# Walking a nanobody across a DUF2147 domain, one replacement at a time

The target is a DUF2147 domain-containing protein from *Phenylobacterium sp.*, and the binder is a 117-residue nanobody. Both the structures and the changes in binding described here are computed by a model that judges predicted interfaces; nothing has been measured.

Target sequence: MIAAPSTSLAQVPLAVSGDWVTPGLGGLVRLAPCTGDTSKLCGRLIWVLDERRVRRGTVGTEIIRGLAWRDGAWRDGTMLNPADGRVYKGSIRLVAGAARVSGCAGPLCQEQVWRPLASIPRP

Starting nanobody sequence: QVQLQESGGGLVQPGGSLRLSCAASGSTISSYVAGWYRQAPGKQREPVAISSSGGTAYYAEPVKGRFTISRDNAQNKVYLQMNSLKPEDTAVYYCWLYSIRRERTSWGQGTQVTVSS

Predicted starting complex, target first:
């Protein structure tokens, strides 16, 4: 029995997994397949620059949940904003090695650009 | 302009320890984010450890529990204590400082760590 199909279905693309830097080196988020459903993308807040700017107890928790791959982006899941504790409808799209991360509350959306931690630029 | 000089690298047997030191000059380090990256032959540069100016530390998964970043603001130095070294830790290790205000990174020249029998 040939097992070659095991590489072809329902996996989180490796390019999105990893440790990502939020704007201004404000935090690090680890993106990885969700524990309960490896076809989905989850994210854990693993470090913040200034703990006074985030709600107590948020570091170390899963702040991105259940993003599904659809139409060229990770979407249809939730994102918690560590600063205010609000949950938004979230999406992530990879563009030119960066992650465009959107959170929406109804029609109102905000976007951040996250970069891989390994790519912190040299001056 | 901040200048960085690493030291403390060398050849060590698996299971051994090394302490890397990074001396900064040209500015004090107390307000900088400090860290260590490494690059093994044929691989992309990867983060190892980051310390905020207040001392909150991040560690990459392969080194968690074995490496410790620390800083001595009075001596203007950043350290990386590396215990339980493995052949996979063989790399050139770079110190860096990041200024949040200026959004600029300064890098050292690197120090070679080789873990081999």
């Amino acid at each position: 029995m040939i097992a070659a199909p095991s590489t072809s279905l329902a996996q989180v693309p490796l390019a999105v997994s990893g440790d990502w830097v939020t704007p201004g080196l404000g935090g690090l988020v680890r993106l990885a397949p969700c524990t309960g459903d490896t076809s989905k993308l989850c994210g854990r807040l693993i470090w913040v620059l200034d703990e006074r700017r985030v709600r107590r107890g948020t570091v170390g928790t899963e702040i991105i949940r259940g993003l599904a791959w659809r139409d060229g982006a990770w979407r249809d899941g939730t994102m918690l904003n560590p600063a205010d504790g609000r949950v938004y409808k979230g999406s992530i799209r990879l563009v030119a090695g960066a992650a465009r991360v959107s959170g929406c509350a109804g029609p109102l959306c905000q976007e951040q650009v996250w970069r891989p931690l390994a790519s912190i630029p040299r001056p | 302009q901040v200048q960085l000089q690493e030291s403390g690298g060398g050849l060590v047997q698996p299971g051994g320890s090394l302490r890397l030191s990074c001396a900064a000059s040209g500015s004090t380090i107390s307000s900088y984010v400090a860290g260590w990256y490494r690059q093994a032959p044929g691989k992309q540069r990867e983060p190892v450890a980051i310390s905020s100016s207040g001392g909150t530390a991040y560690y990459a998964e392969p080194v968690k529990g074995r490496f410790t970043i620390s800083r001595d603001n009075a001596q203007n130095k950043v350290y990386l204590q590396m215990n339980s070294l493995k052949p996979e830790d063989t790399a050139v290790y770079y110190c860096w400082l990041y200024s949040i205000r200026r959004e600029r990174t300064s890098w050292g020249q690197g120090t070679q760590v080789t873990v081999s029998s």

In the starting model, the nanobody sits on a mostly greasy patch of the target. Its CDR2 does much of the work. Tyr58 hydrogen-bonds to the target's Asp19 and packs against target residues Leu28, Ile46, Trp47 and Leu117. Ile50 also packs on Leu117, and the backbone of Thr56 hydrogen-bonds to Trp47.

Around this centre, the nanobody's Val33 and Tyr98 rest on the target's Leu25, and its Ile100 rests on Leu49. Framework residues add an edge: the Tyr37 side chain hydrogen-bonds to the backbone of the target's Leu117, Pro47 packs on Leu117 and Ala118, Trp107 covers Arg122 and Pro123, and Glu61 forms a salt bridge with Arg30.

Each mutant below is compared with the incumbent, the best design at that point.

## p.Ile50Val

This replacement trims a greasy CDR2 side chain to a slightly smaller one. The modelled interface deteriorates, and the starting design remains the incumbent. Ile50 packs on the target's Leu117, but with valine the model no longer settles on a trustworthy placement, so no new contacts can be read. A likely reason is that valine, one carbon shorter, fills less of the space beside Leu117.

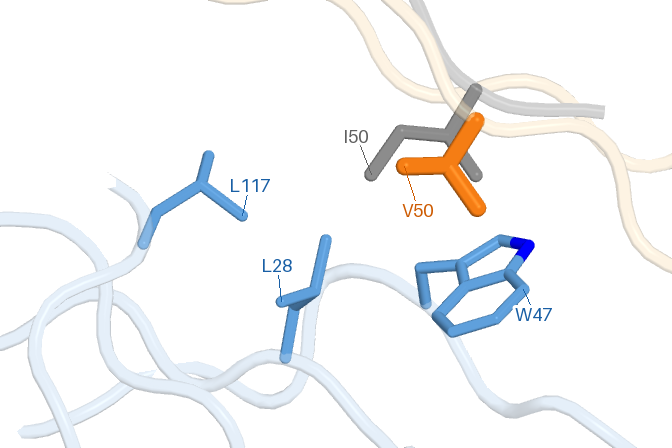
The p.Ile50Val replacement, with the old side chain in gray, the new one in orange and target residues Leu28, Trp47 and Leu117 in blue. Each close-up shows one of several predicted models, with close polar atoms joined by dashes; the text counts only contacts that most of the models share.

## p.Ser52Tyr

Here a small polar CDR2 residue becomes a large aromatic one. The mutant scores below the incumbent and is set aside. Ser52 only brushes the target's Trp47 and Leu49, and the tyrosine version has no dependable predicted pose. Tyrosine is much bulkier than serine, so crowding against the target is a plausible cause.

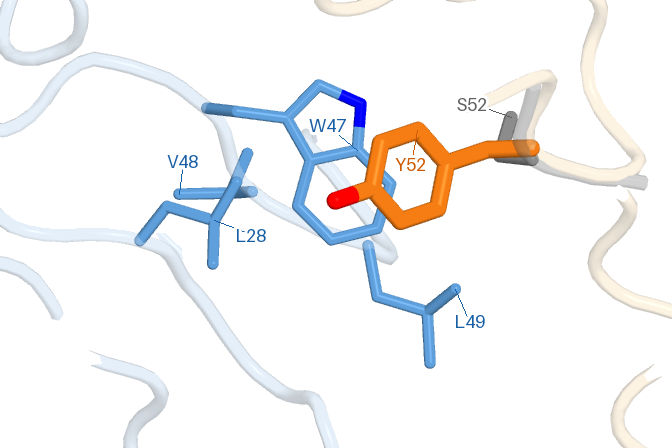
The p.Ser52Tyr replacement laid onto the earlier design's pose, near target residues Leu28, Trp47, Val48 and Leu49.

## p.Ala57Thr

Position 57, also in CDR2, gains a slightly larger, polar side chain. The replacement is predicted to be harmless: the modelled interface neither improves nor deteriorates, and the incumbent stays. Both alanine and threonine make only glancing contact with the target's Trp47. Elsewhere, the nanobody's Ile50 shifts its packing from Leu117 to Trp47, and Arg45 loses a hydrogen bond to the backbone of Ile120. The near-tie probably reflects how little residue 57 itself touches.

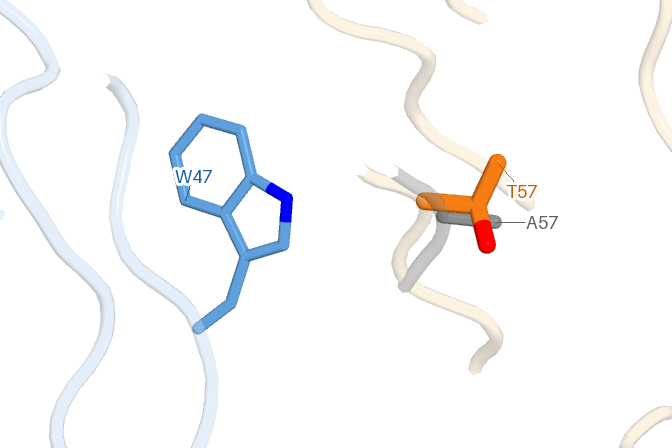
The p.Ala57Thr replacement beside target residue Trp47.

## p.Tyr98Val

In CDR3, an aromatic residue gives way to a small aliphatic one. Predicted binding is weaker, so the starting design is kept. Tyr98 packs on the target's Leu25; once it is valine, the model offers no pose worth reading in detail. Valine is still greasy, but it has far less surface than tyrosine to lay against a leucine, which may account for the loss.

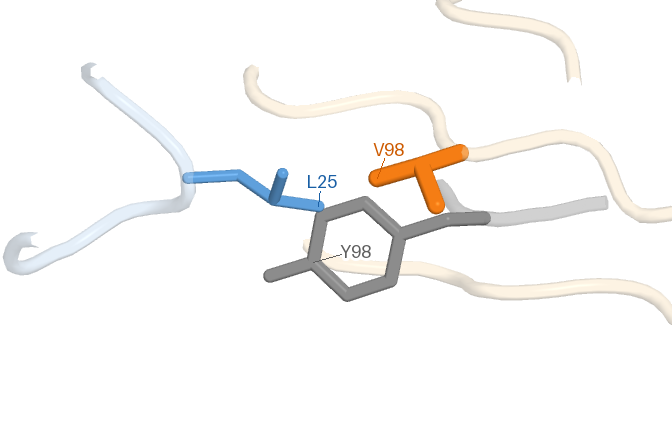
The p.Tyr98Val replacement beside target residue Leu25.

## p.Tyr58Trp

This mutant exchanges one aromatic side chain for a larger one at the centre of the CDR2 contact. It scores below the incumbent and goes no further. Tyr58 combines a hydrogen bond to the target's Asp19 with packing on Leu28, Ile46, Trp47 and Leu117. With tryptophan, the predicted arrangement becomes unreliable. The bulkier double ring may simply not fit a site already filled by tyrosine.

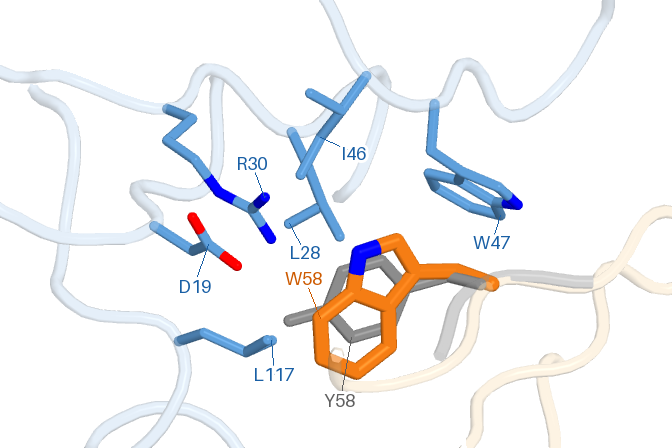
The p.Tyr58Trp replacement among target residues Asp19, Leu28, Arg30, Ile46, Trp47 and Leu117.

## p.Gly54Arg

A CDR2 glycine, which has no side chain, becomes a long, positively charged arginine. Predicted binding is far stronger, and this mutant becomes the new incumbent. Gly54 makes no lasting contact with the target, whereas Arg54 packs along the target's Arg52. The nanobody's Ser52 also now packs on Leu49. Added reach probably helps, but two positive charges sit close together, which should count against the design, so the contacts explain the size of the gain only in part.

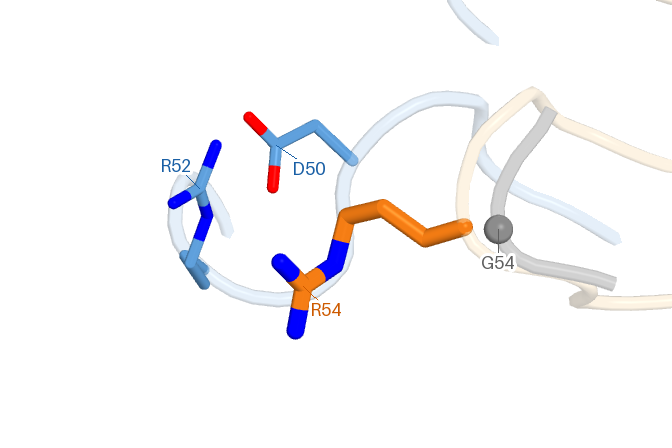
The p.Gly54Arg replacement near target residues Asp50 and Arg52.

## p.Ile50Glu

Position 50 returns, this time with a negatively charged side chain, tested in the background that carries Arg54. The modelled interface deteriorates sharply, and the incumbent is unchanged. Ile50 now packs on both Trp47 and Leu117 of the target; the glutamate mutant yields no pose the model trusts. Placing a charge against two greasy residues is costly, a reasonable explanation for a larger drop than valine gave.

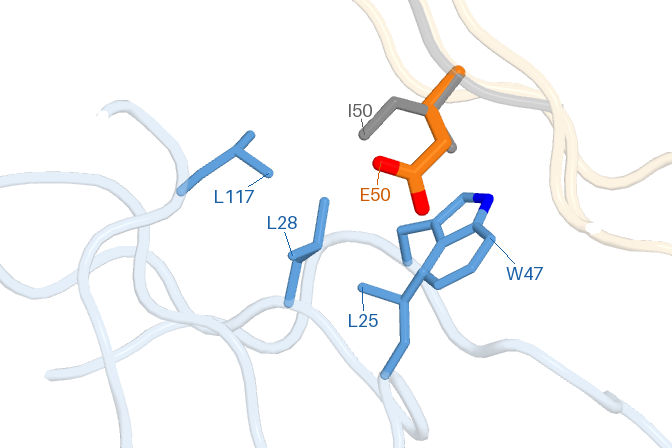
The p.Ile50Glu replacement laid onto the earlier design's pose, near target residues Leu25, Leu28, Trp47 and Leu117.

## p.Ser53Pro

Next to Arg54, a flexible polar serine is exchanged for rigid proline. The mutant scores above the incumbent and takes its place, so Pro53 and Arg54 are both carried forward. Ser53 has no stable contact with the target, and Pro53 adds only a light touch on Leu49. That seems too little to explain the gain; proline's stiffening of the loop may contribute, though the contacts cannot show it.

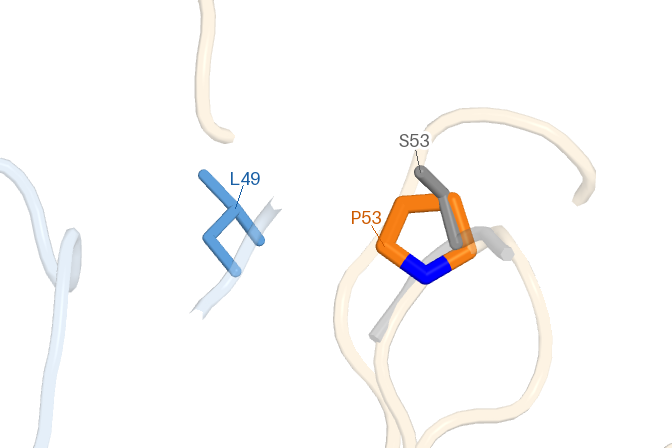
The p.Ser53Pro replacement beside target residue Leu49.

## p.Arg54Trp

The arginine at position 54 is swapped for tryptophan, which is large but uncharged. This is predicted to be strongly harmful, and Arg54 stays. Arg54 packs on the target's Arg52, while the tryptophan mutant leaves the model without a convincing pose. Size alone is evidently not what the prediction rewards here; arginine's slender, flexible chain may fit where a rigid double ring does not.

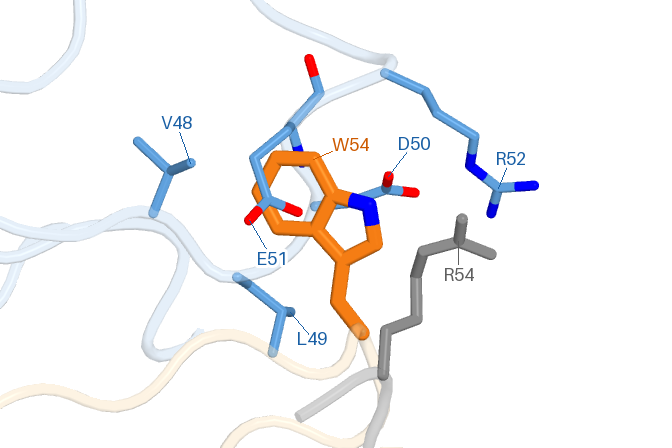
The p.Arg54Trp replacement laid onto the earlier design's pose, near target residues Val48, Leu49, Asp50, Glu51 and Arg52.

## p.Ser52Glu

Position 52 is revisited with a longer, negatively charged side chain. Predicted binding is much weaker, and the incumbent holds. In the incumbent, Ser52 packs on the target's Trp47 and Leu49; with glutamate, no reliable placement emerges. Like tyrosine before it, glutamate is larger than serine, and it also brings a charge to a largely greasy contact, which may be why it falls further.

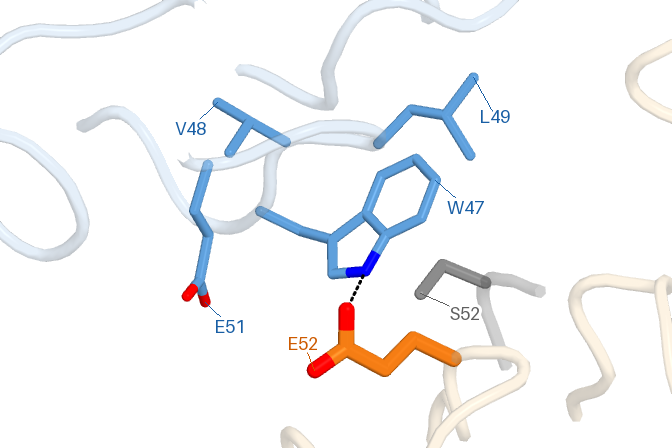
The p.Ser52Glu replacement near target residues Trp47, Val48, Leu49 and Glu51.

## p.Tyr58Asp

Now the central tyrosine becomes a short, negatively charged aspartate. The modelled interface deteriorates by a wide margin, and Tyr58 is retained. Tyr58 hydrogen-bonds to the target's Asp19 and packs on it, as well as on Leu28, Ile46, Trp47 and Leu117. The aspartate mutant has no pose that can be relied on. It removes the ring and sets a negative charge near Asp19, which is also negative, so a large loss is unsurprising.

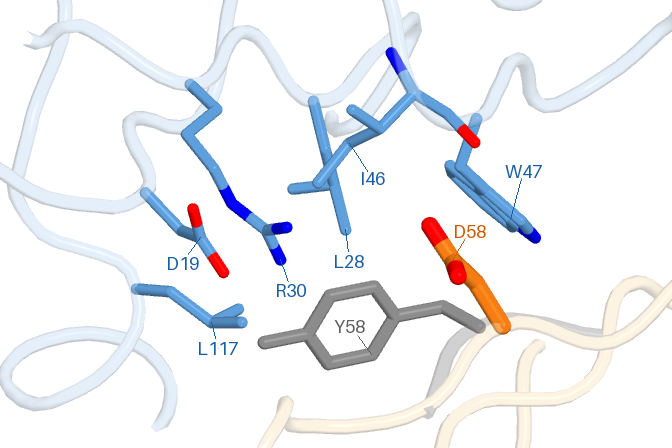
The p.Tyr58Asp replacement laid onto the earlier design's pose, near target residues Asp19, Leu28, Arg30, Ile46, Trp47 and Leu117.

## p.Ala57Arg with p.Tyr58Leu

Two neighbouring CDR2 replacements arrive together: a small residue becomes a long charged one, and the central aromatic becomes aliphatic. The double mutant scores below the incumbent, and neither change is kept. The nanobody is predicted to sit differently on the target. Arg57 finds no firm contact, while Leu58 packs on Val21, Leu25 and Arg115 instead of Tyr58's usual partners. Losing the aromatic ring may matter, but the two effects cannot be separated.

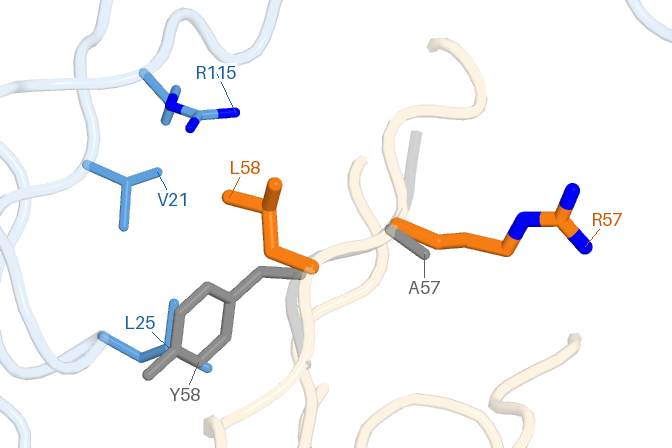
The p.Ala57Arg and p.Tyr58Leu replacements, with the old binder laid onto the new pose, near target residues Val21, Leu25 and Arg115.

## p.Tyr59Glu

One position along, a second CDR2 tyrosine is replaced by glutamate. The mutant is predicted to bind about as well as the incumbent, which stays in place. Tyr59 merely grazes the target's Arg30, and Glu59 makes no steady contact at all. With so little at stake in either version, a negative charge is apparently tolerated here.

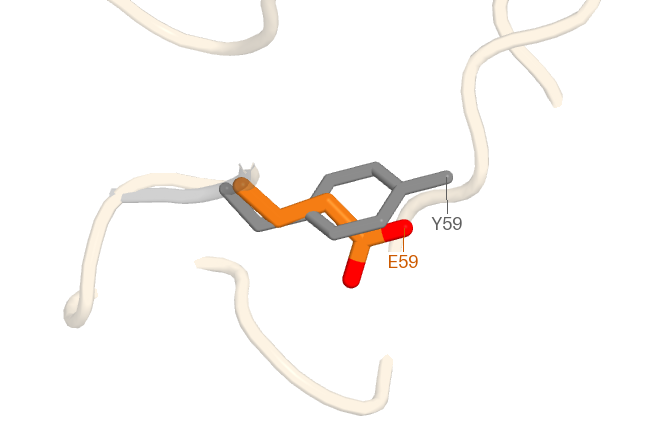
The p.Tyr59Glu replacement, with no target residue close enough to be drawn.

## p.Tyr58Phe

This replacement keeps the ring at position 58 but removes its hydroxyl group. It is predicted to be harmless, with no real change in score, and the incumbent keeps its tyrosine. Phe58 loses the hydrogen bond to the target's Asp19 and the packing there, yet still packs on Leu28, Ile46, Trp47 and Leu117. The nanobody's Glu61 also stops packing on Arg30. The retained ring likely carries most of this residue's predicted value.

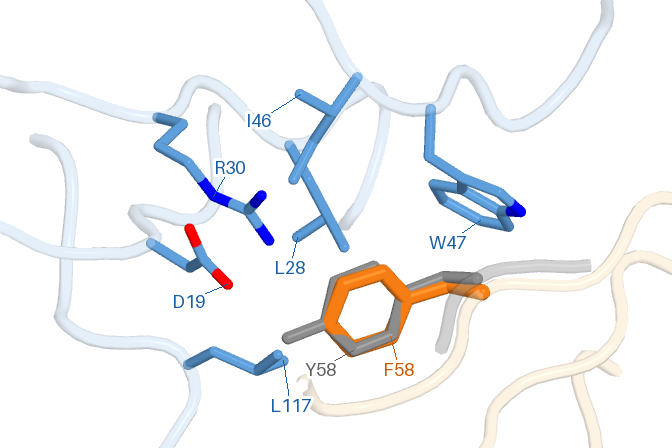
The p.Tyr58Phe replacement near target residues Asp19, Leu28, Arg30, Ile46, Trp47 and Leu117.

## p.Ala34Val with p.Arg102Ser

This pair reaches into two other loops: a slightly larger greasy residue in CDR1, and a neutral serine for a charged arginine in CDR3. The modelled interface improves, and both replacements join Pro53 and Arg54 in the new incumbent. None of the four side chains involved, old or new, holds a steady contact with the target, and Tyr58 even loses its packing on Asp19. The contacts therefore don't explain the gain, nor can it be assigned to either replacement.

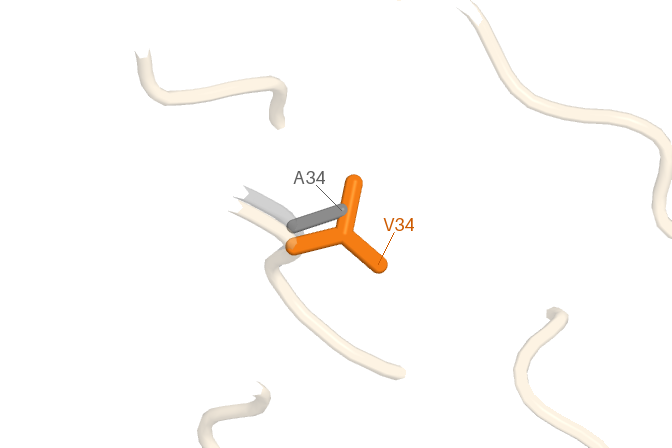
The p.Ala34Val replacement, with no target residue close enough to be drawn.

## p.Arg54Ser

Arginine 54 is shortened to a small, neutral serine. The mutant scores far below the incumbent, so Arg54 remains. Arg54 packs on the target's Arg52 despite their matching charges; Ser54 makes no lasting contact. Serine is probably too short to reach what arginine touches.

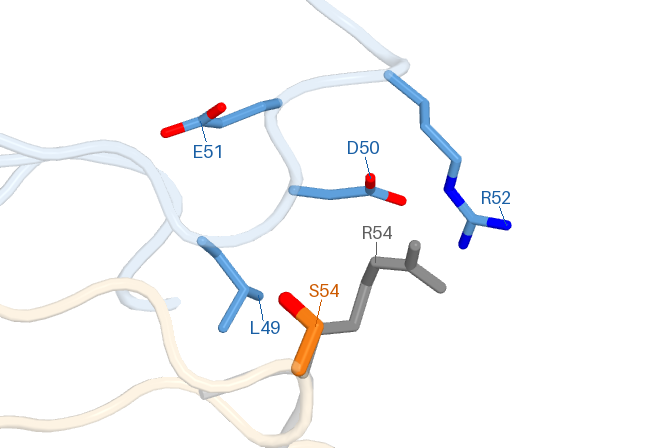
The p.Arg54Ser replacement near target residues Leu49, Asp50, Glu51 and Arg52.

## The best design

The last incumbent is the overall best. It carries p.Ala34Val, p.Ser53Pro, p.Gly54Arg and p.Arg102Ser, and its predicted binding is far stronger than the starting design's. The model is confident in this interface. Tyr58 keeps its central place, Arg54 packs on the target's Arg52, and Thr56 hydrogen-bonds to Glu51 as well as, through its backbone, to Trp47.

Final nanobody sequence: QVQLQESGGGLVQPGGSLRLSCAASGSTISSYVVGWYRQAPGKQREPVAISSPRGTAYYAEPVKGRFTISRDNAQNKVYLQMNSLKPEDTAVYYCWLYSIRSERTSWGQGTQVTVSS

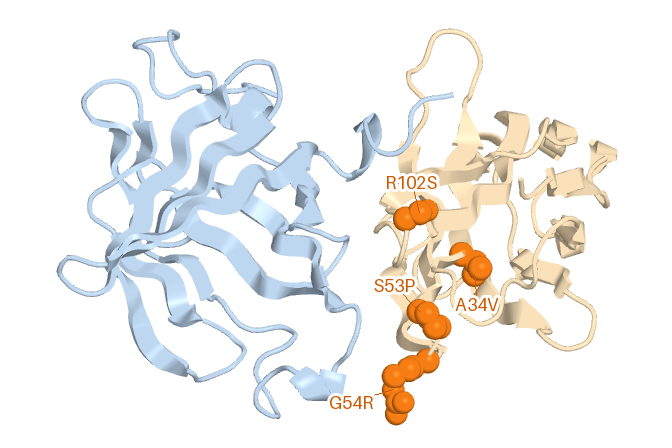
The whole final complex, with the target in pale blue, the binder in pale orange and the side chains that differ from the start as orange spheres.

## What this target wants from a binder

The predictions favor a greasy, closely fitted CDR2 centre. Position 58 wants a single aromatic ring: tyrosine and phenylalanine score alike, while tryptophan and aspartate lose. Leucine loses too, though only alongside Arg57. Position 50 favors isoleucine over both valine and glutamate. Position 52 favors small serine over the two larger residues tried.

At position 54, arginine scores far above glycine, tryptophan and serine, so neither bulk alone nor a short polar group replaces it. Proline at 53 helps in its single test, for reasons the contacts leave unclear. In CDR3, position 98 favors tyrosine over valine against the target's Leu25. Val34 and Ser102 help as a pair, their separate shares unknown.

Negative charge is best avoided at positions 50, 52 and 58, where each acidic replacement is predicted to be strongly harmful. That is not a rule for the whole surface: Glu59 is harmless, and Glu61 pairs with the target's Arg30. Position 57 accepts threonine.

Val33, Tyr37, Pro47, Trp96, Ile100 and Trp107 also touch the target in the final model. They were never varied, so their importance is inferred from contacts alone.